# Minibinder substitutions against N-(5'-phosphoribosyl)anthranilate isomerase

Target, bacterial N-(5'-phosphoribosyl)anthranilate isomerase: MKVKFCGMTNYDDVKAAIELGVDFIGFVFYPKSKRFISFEEAKRITERIKGEVKTVGIFVNQNEDQIKKAVDFLGLDYAQVYVDVGVKNTIRVYRIKDKLPEVRKEGLLLFDAYTEKIGGAAKSFNWDMLKGFKDKDRLFVAGGINAENVQKIKSLDLFGVDLVSGIEAYPGKKDISKMKEFLEVARSKR

Starting binder: LNFKERFKGKTKIEMIFLVWDILNEMARSDKKYTDEEVEEAIKENIEDPEIREYFRKEWRKQNR

Co-folded model of the target and the binder:
């Protein structure tokens, strides 16, 4: 099971995540997010880490051309998007309330708990809904995931999990002890 | 609005991303900017005519 730490705002948190062996990191380019990072600061980070981890840009309010330019400029491995765009490596987000959507036929997926605002509260949808879902091997699950509840997810054979608040000291600042604990629990054979 | 120093030594592509970053900073601010304030800031802070026009177009898209 892959692990993605999203909402990275500074090099020190990214470096710590890489040293702990995270699979993916995410940068949020949505200005209304508490975890927003500028393109200039993200560039300074991506230049320093040079392929040490898979990088994901989160795009909410950008069009396809802007996303393509940002992916190329930053050297991102993926663009995480809320609508289908003609960009090569995307993670398609669906917000989950009370039923599973029809999903696109190819590429990585991300299911997040529904909130009225994108990037809202650390809340989980009912993961038991996934037991019959056929595309789990290309699916990230997000929303309220932490070291205390990850064992429930591990039995679902998902592609990965995405964490934001469950590894933070406060919005936009990661907690190294929480990141370490999560990876230890998530990767344990127990 | 004072961002002239930020454009110094930038390539064309770097200036495009700087425009996006500036527009995002403005969107995060509690202050509402008039079209006149934005036009004056563009003229005072940006020397490249193509980047000036790019900023104007992106501002209009966000503010209708």
């Amino acid at each position: 099971m892959k692990v993605k730490f999203c909402g990275m705002t500074n090099y020190d948190d990214v470096k710590a995540a890489i040293e702990l062996g995270v699979d993916f990191i995410g940068f949020v380019f949505y200005p209304k997010s508490k975890r927003f990072i500028s393109f200039e600061e993200a560039k300074r980070i991506t230049e320093r880490i040079k392929g040490e981890v898979k990088t994901v840009g989160i795009f909410v309010n950008q069009n396809e051309d802007q996303i393509k330019k940002a992916v190329d400029f930053l050297g991102l491995d993926y663009a995480q998007v809320y609508v289908d765009v003609g960009v090569k490596n995307t993670i398609r987000v669906y917000r989950i309330k009370d039923k599973l959507p029809e999903v696109r036929k190819e590429g990585l997926l991300l299911f997040d708990a529904y909130t009225e605002k994108i990037g809202g509260a650390a809340k989980s949808f009912n993961w038991d809904m996934l037991k019959g879902f056929k595309d789990k091997d290309r699916l990230f699950v997000a929303g309220g995931i932490n070291a205390e509840n990850v064992q429930k997810i591990k039995s679902l054979d998902l592609f990965g999990v995405d964490l934001v608040s469950g590894i933070e000291a406060y919005p936009g600042k990661k907690d190294i002890s929480k990141m370490k604990e999560f990876l230890e629990v998530a990767r344990s054979k127990r | 609005l004072n961002f002239k120093e930020r454009f110094k030594g930038k390539t064309k592509i770097e200036m495009i991303f700087l425009v996006w970053d500036i527009l995002n900073e403005m969107a995060r601010s509690d202050k509402k900017y008039t079209d006149e304030e934005v036009e004056e800031a563009i003229k005072e802070n940006i020397e490249d005519p193509e980047i000036r026009e790019y900023f104007r177009k992106e501002w209009r898209k966000q503010n209708r």

All structures and binding changes here are computed predictions, not laboratory measurements.

## Round 1: F17L

F17L replaces a phenylalanine in the binder's first helix that packs against target F39, K69, A70 and F73. The variant probably binds far worse, with no reliable pose predicted. Leucine is hydrophobic too, but its shorter, branched side chain may not span this patch.

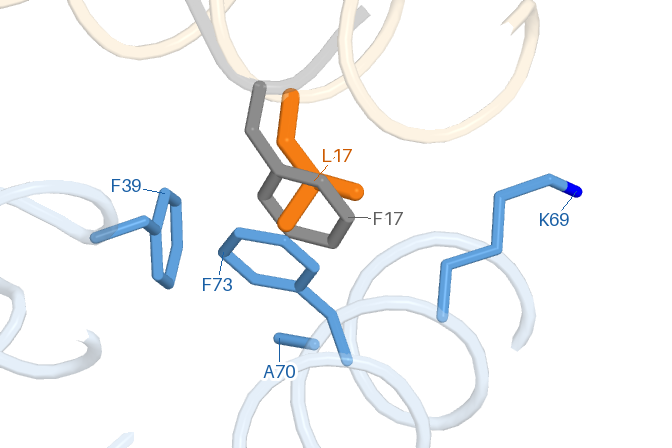
F17L beside target F39, K69, A70 and F73, with the old side chain gray, the new one orange and target residues blue. The close-ups each come from a single predicted structure, whose polar contacts are dashed; the description keeps to bonds found in a majority of the models.

## Round 2: W20V/N24E

Binder W20 rests against target F39, Q66 and K69, and binder N24 against target P31 and F36. W20V/N24E gives a much worse predicted binder that finds no dependable placement. Losing a large ring or putting charge against nonpolar residues could each be responsible.

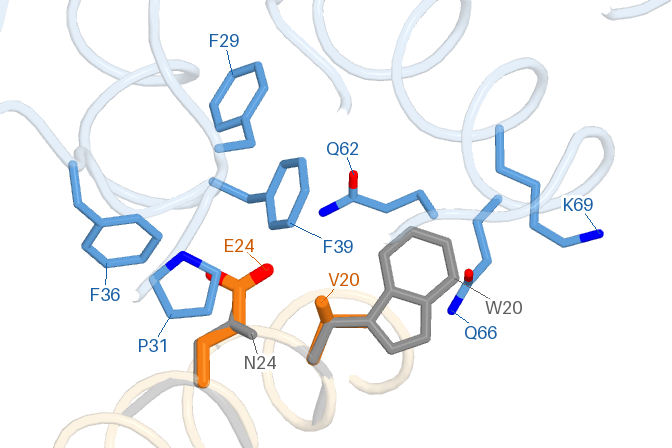
W20V/N24E overlaid on the earlier pose, near target P31, F36, F39, Q66 and K69.

## Round 3: E25A

Binder E25, in the first helix, makes no consistent target contact. With E25A in place, the binder is predicted to bind better, and this becomes the current lead.

A25 makes no steady contact either. Elsewhere, binder R6 gains a salt bridge to target E40, while binder W20 loses target K69. The benefit may be indirect: alanine favors helices and removes a negative charge one turn from binder D21.

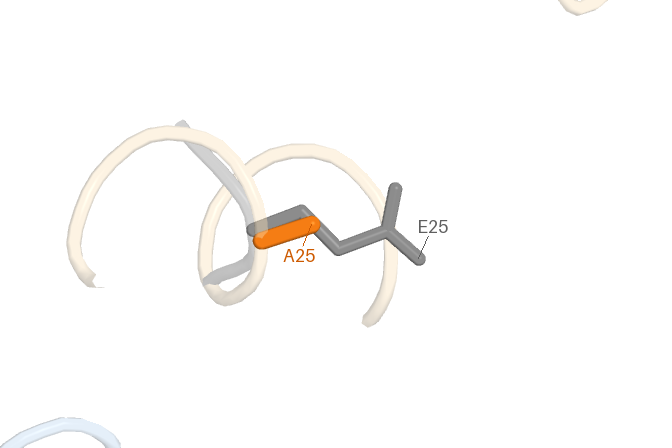
E25A, with no target residue close enough to draw.

## Round 4: W20Y/K61R

In the current lead, W20 contacts target F39 and Q66, while K61, in the third helix, only grazes target N63. W20Y/K61R produces tighter predicted binding, and both substitutions are carried forward.

Y20 keeps the tryptophan's contacts, and binder R61 hydrogen-bonds to the backbone of target N61. Arginine's reach and extra donors plausibly suit that loop, but neither substitution can be credited separately.

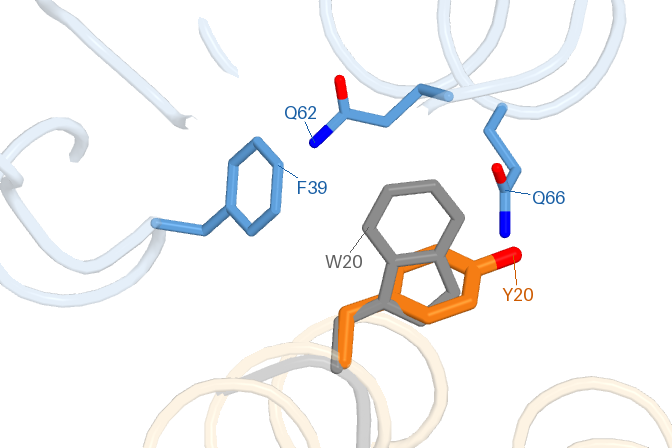
W20Y beside target F39, Q62 and Q66.

## Round 5: A27E

Binder A27, in the first helix, lies against target P31. With A27E, the modelled hold on the target is about unchanged, and the current lead stays. Glutamate still touches P31, perhaps through its nonpolar stem, leaving the charge in solvent.

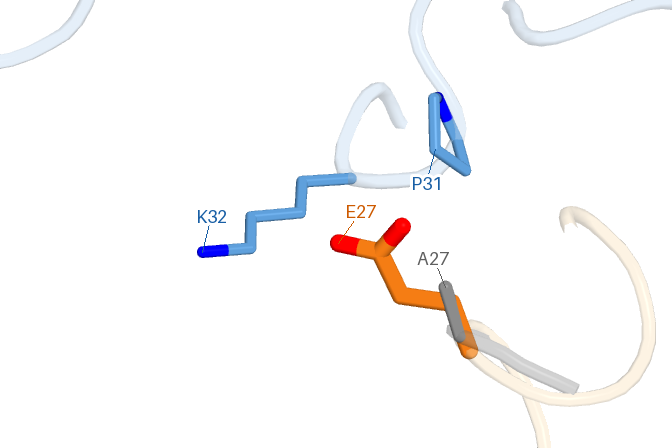
A27E beside target P31 and K32.

## Round 6: F17M/R28Y

Binder F17 sits on the target's F39 and F73 patch. Binder R28 hydrogen-bonds to the backbone of target P31 and S33 and packs against P31 and F36. For F17M/R28Y, the predicted verdict is impaired binding, and the pair is dropped.

M17 retains the phenylalanine's partners. Y28 lies against target Y30, P31, K32 and N61, without arginine's backbone bonds. Binder K10 gains a salt bridge to target E40, and binder I16 and Y20 reach target K69. However, binder N24, A27 and R61 lose target F36, P31 and N61, respectively. Weaker anchoring on the target's loops may outweigh the gains.

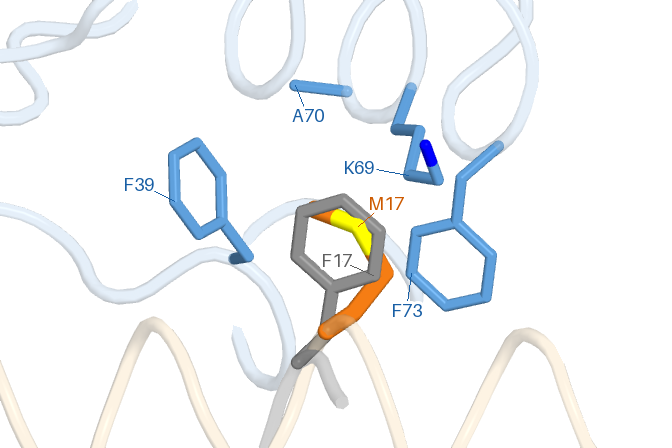
F17M beside target F39, K69, A70 and F73.

## Round 7: K32E

Binder K32 sits in a loop and has no lasting target contact. The K32E variant probably binds about as well as the current lead and is not kept. The glutamate also finds no steady partner, which likely explains why reversing the charge matters little.

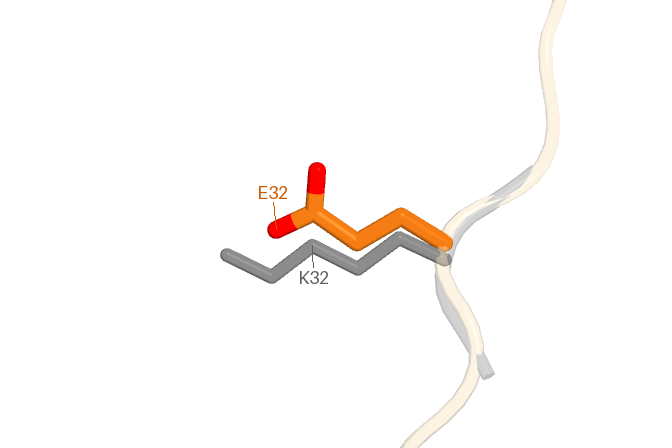
Binder K32E, with no target residue near enough to show.

## Round 8: D21N

Binder D21, in the first helix, packs against target S38 and F39 and hydrogen-bonds to the backbone of F39 and E40, close to E40's own negative charge. D21N makes a far worse predicted binder, with no trustworthy pose.

Asparagine keeps the size but removes the charge. Target F39 and E40 lie at the start of a helix, where exposed backbone NH groups favor a carboxylate. That attraction probably outweighs repulsion from E40.

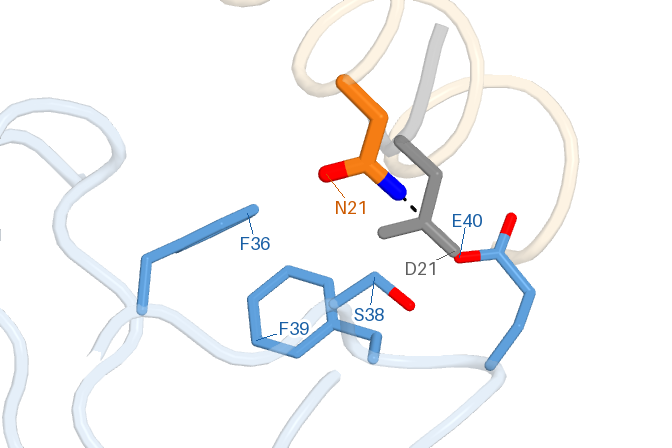
D21N beside target F36, S38, F39 and E40.

## Round 9: F17V

F17V substitutes the ring that contacts target F39, K69, A70 and F73. With valine in place, the binder is expected to bind far worse, and no convincing complex emerges. Valine is shorter than leucine and poorly suited to helices, so it probably leaves the patch unfilled.

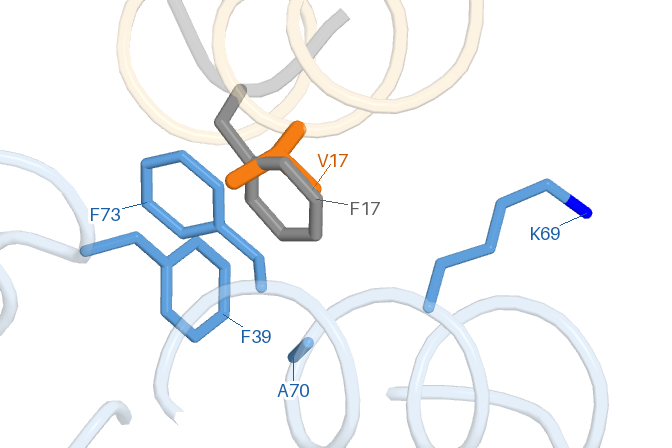
F17V beside target F39, K69, A70 and F73.

## Round 10: F17M

F17M now changes the same ring while leaving binder R28 in place. It produces essentially unaltered predicted binding, and the current lead keeps F17.

M17 reaches target F39, K69, A70 and F73. Binder I16 picks up target K69, while binder E58 loses its hydrogen bond to target Q66. Long, flexible methionine apparently covers what leucine and valine cannot. This also points to R28Y as the likely cause of the decline in round 6.

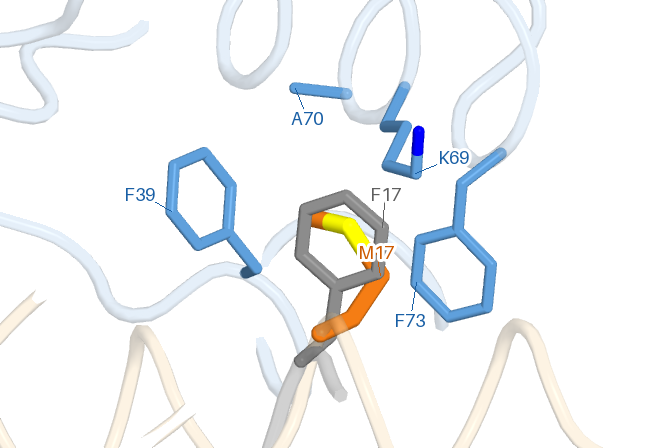
F17M alone, beside target F39, K69, A70 and F73.

## Round 11: D21M

Binder D21 hydrogen-bonds to the backbone of target F39 and E40. With D21M, the predicted hold loosens sharply, leaving no reliable pose. Methionine offers packing but probably cannot satisfy those backbone groups.

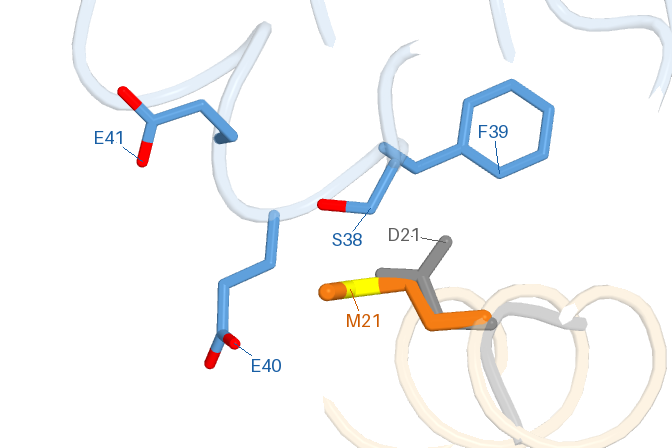
D21M overlaid on the earlier pose, near target S38, F39, E40 and E41.

## Round 12: E14F/N24M

Binder E14, in the first helix, touches target F73, and binder N24 touches target P31 and F36. For E14F/N24M, the computed verdict is weaker binding, and neither is retained.

F14 still meets F73, and M24 adds target F39 to its partners, but binder I13 loses F73. The bulkier residues may disturb the existing fit, though the contacts do not single out either one.

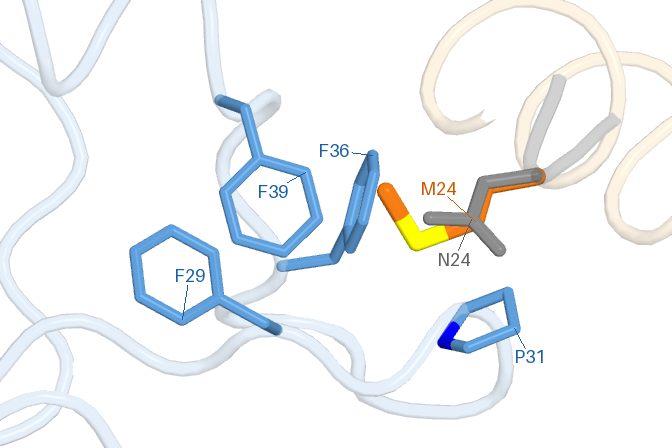
N24M beside target F29, P31, F36 and F39.

## Round 13: D21Q

D21Q replaces the binder's carboxylate at the backbone of target F39 and E40. The variant probably binds far worse and has no credible modelled pose. Glutamine can hydrogen-bond but is longer and neutral. Together with D21N and D21M, this suggests the site depends on negative charge.

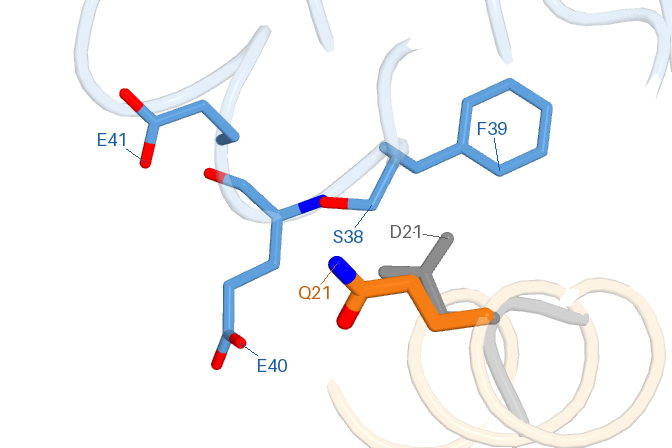
D21Q overlaid on the earlier pose, near target S38, F39, E40 and E41.

## Round 14: E14R/Y20P

Binder E14 lies against target F73, and binder Y20 against target F39 and Q66. E14R/Y20P yields a much poorer predicted binder, without a dependable placement. Proline removes the ring and probably distorts the main binding helix, although the charge reversal may also contribute.

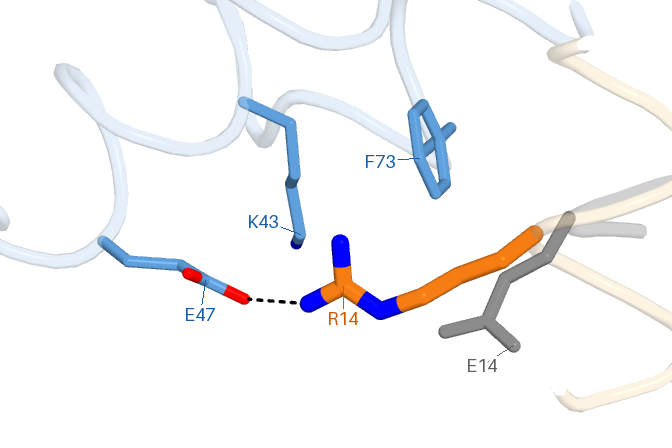
E14R beside target K43, E47 and F73.

## Round 15: Y54E

Binder Y54, in the third helix, only brushes target K69. With Y54E in place, the binder is predicted to bind better, and this becomes the current lead. E54 has no steady target contact, so direct contacts do not explain the gain. Longer-range attraction to K69 is one possibility.

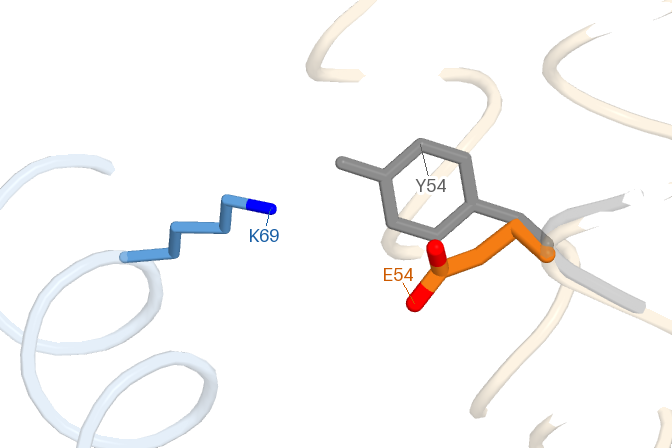
Y54E beside target K69.

## Final design

The best design overall carries W20Y/E25A/Y54E/K61R. It is predicted to bind far better than the starting binder, with a confidently modelled interface.

Final sequence: LNFKERFKGKTKIEMIFLVYDILNAMARSDKKYTDEEVEEAIKENIEDPEIREEFRKEWRRQNR

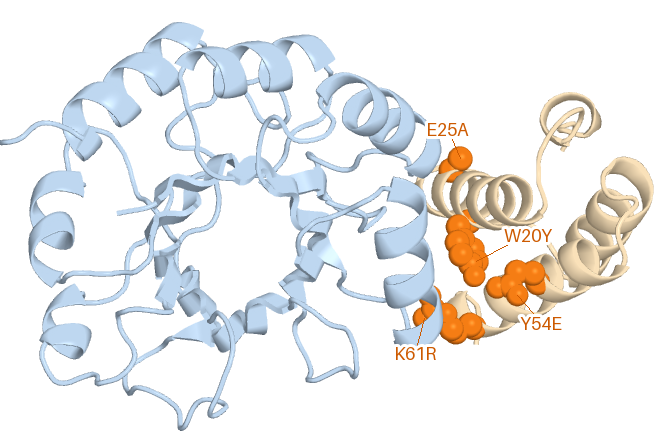
The final complex, with the target pale blue, the binder pale orange and side chains that differ from the start as orange spheres.

## What the predictions favor

The binder's first helix carries most of the interface. The predictions favor aspartate at binder position 21, against the backbone of target F39 and E40. Position 17 needs a hydrophobic side chain, phenylalanine or methionine, that spans target F39, K69, A70 and F73. Tyrosine or tryptophan at 20 covers target F39 and Q66, and arginine at 28 appears to anchor the backbone of target P31 and S33.

Around these, binder I13 and E14 meet target F73, and binder N24 and A27 meet target P31. From the third helix, E58 and R61 hydrogen-bond to target Q66 and N61. Alanine at 25 and glutamate at 54 are favored despite lacking steady contacts.

The predictions argue against neutral replacements for D21, leucine or valine at 17, and probably tyrosine at 28. W20V/N24E, E14F/N24M and E14R/Y20P are also best avoided, although that evidence applies only to the pairs.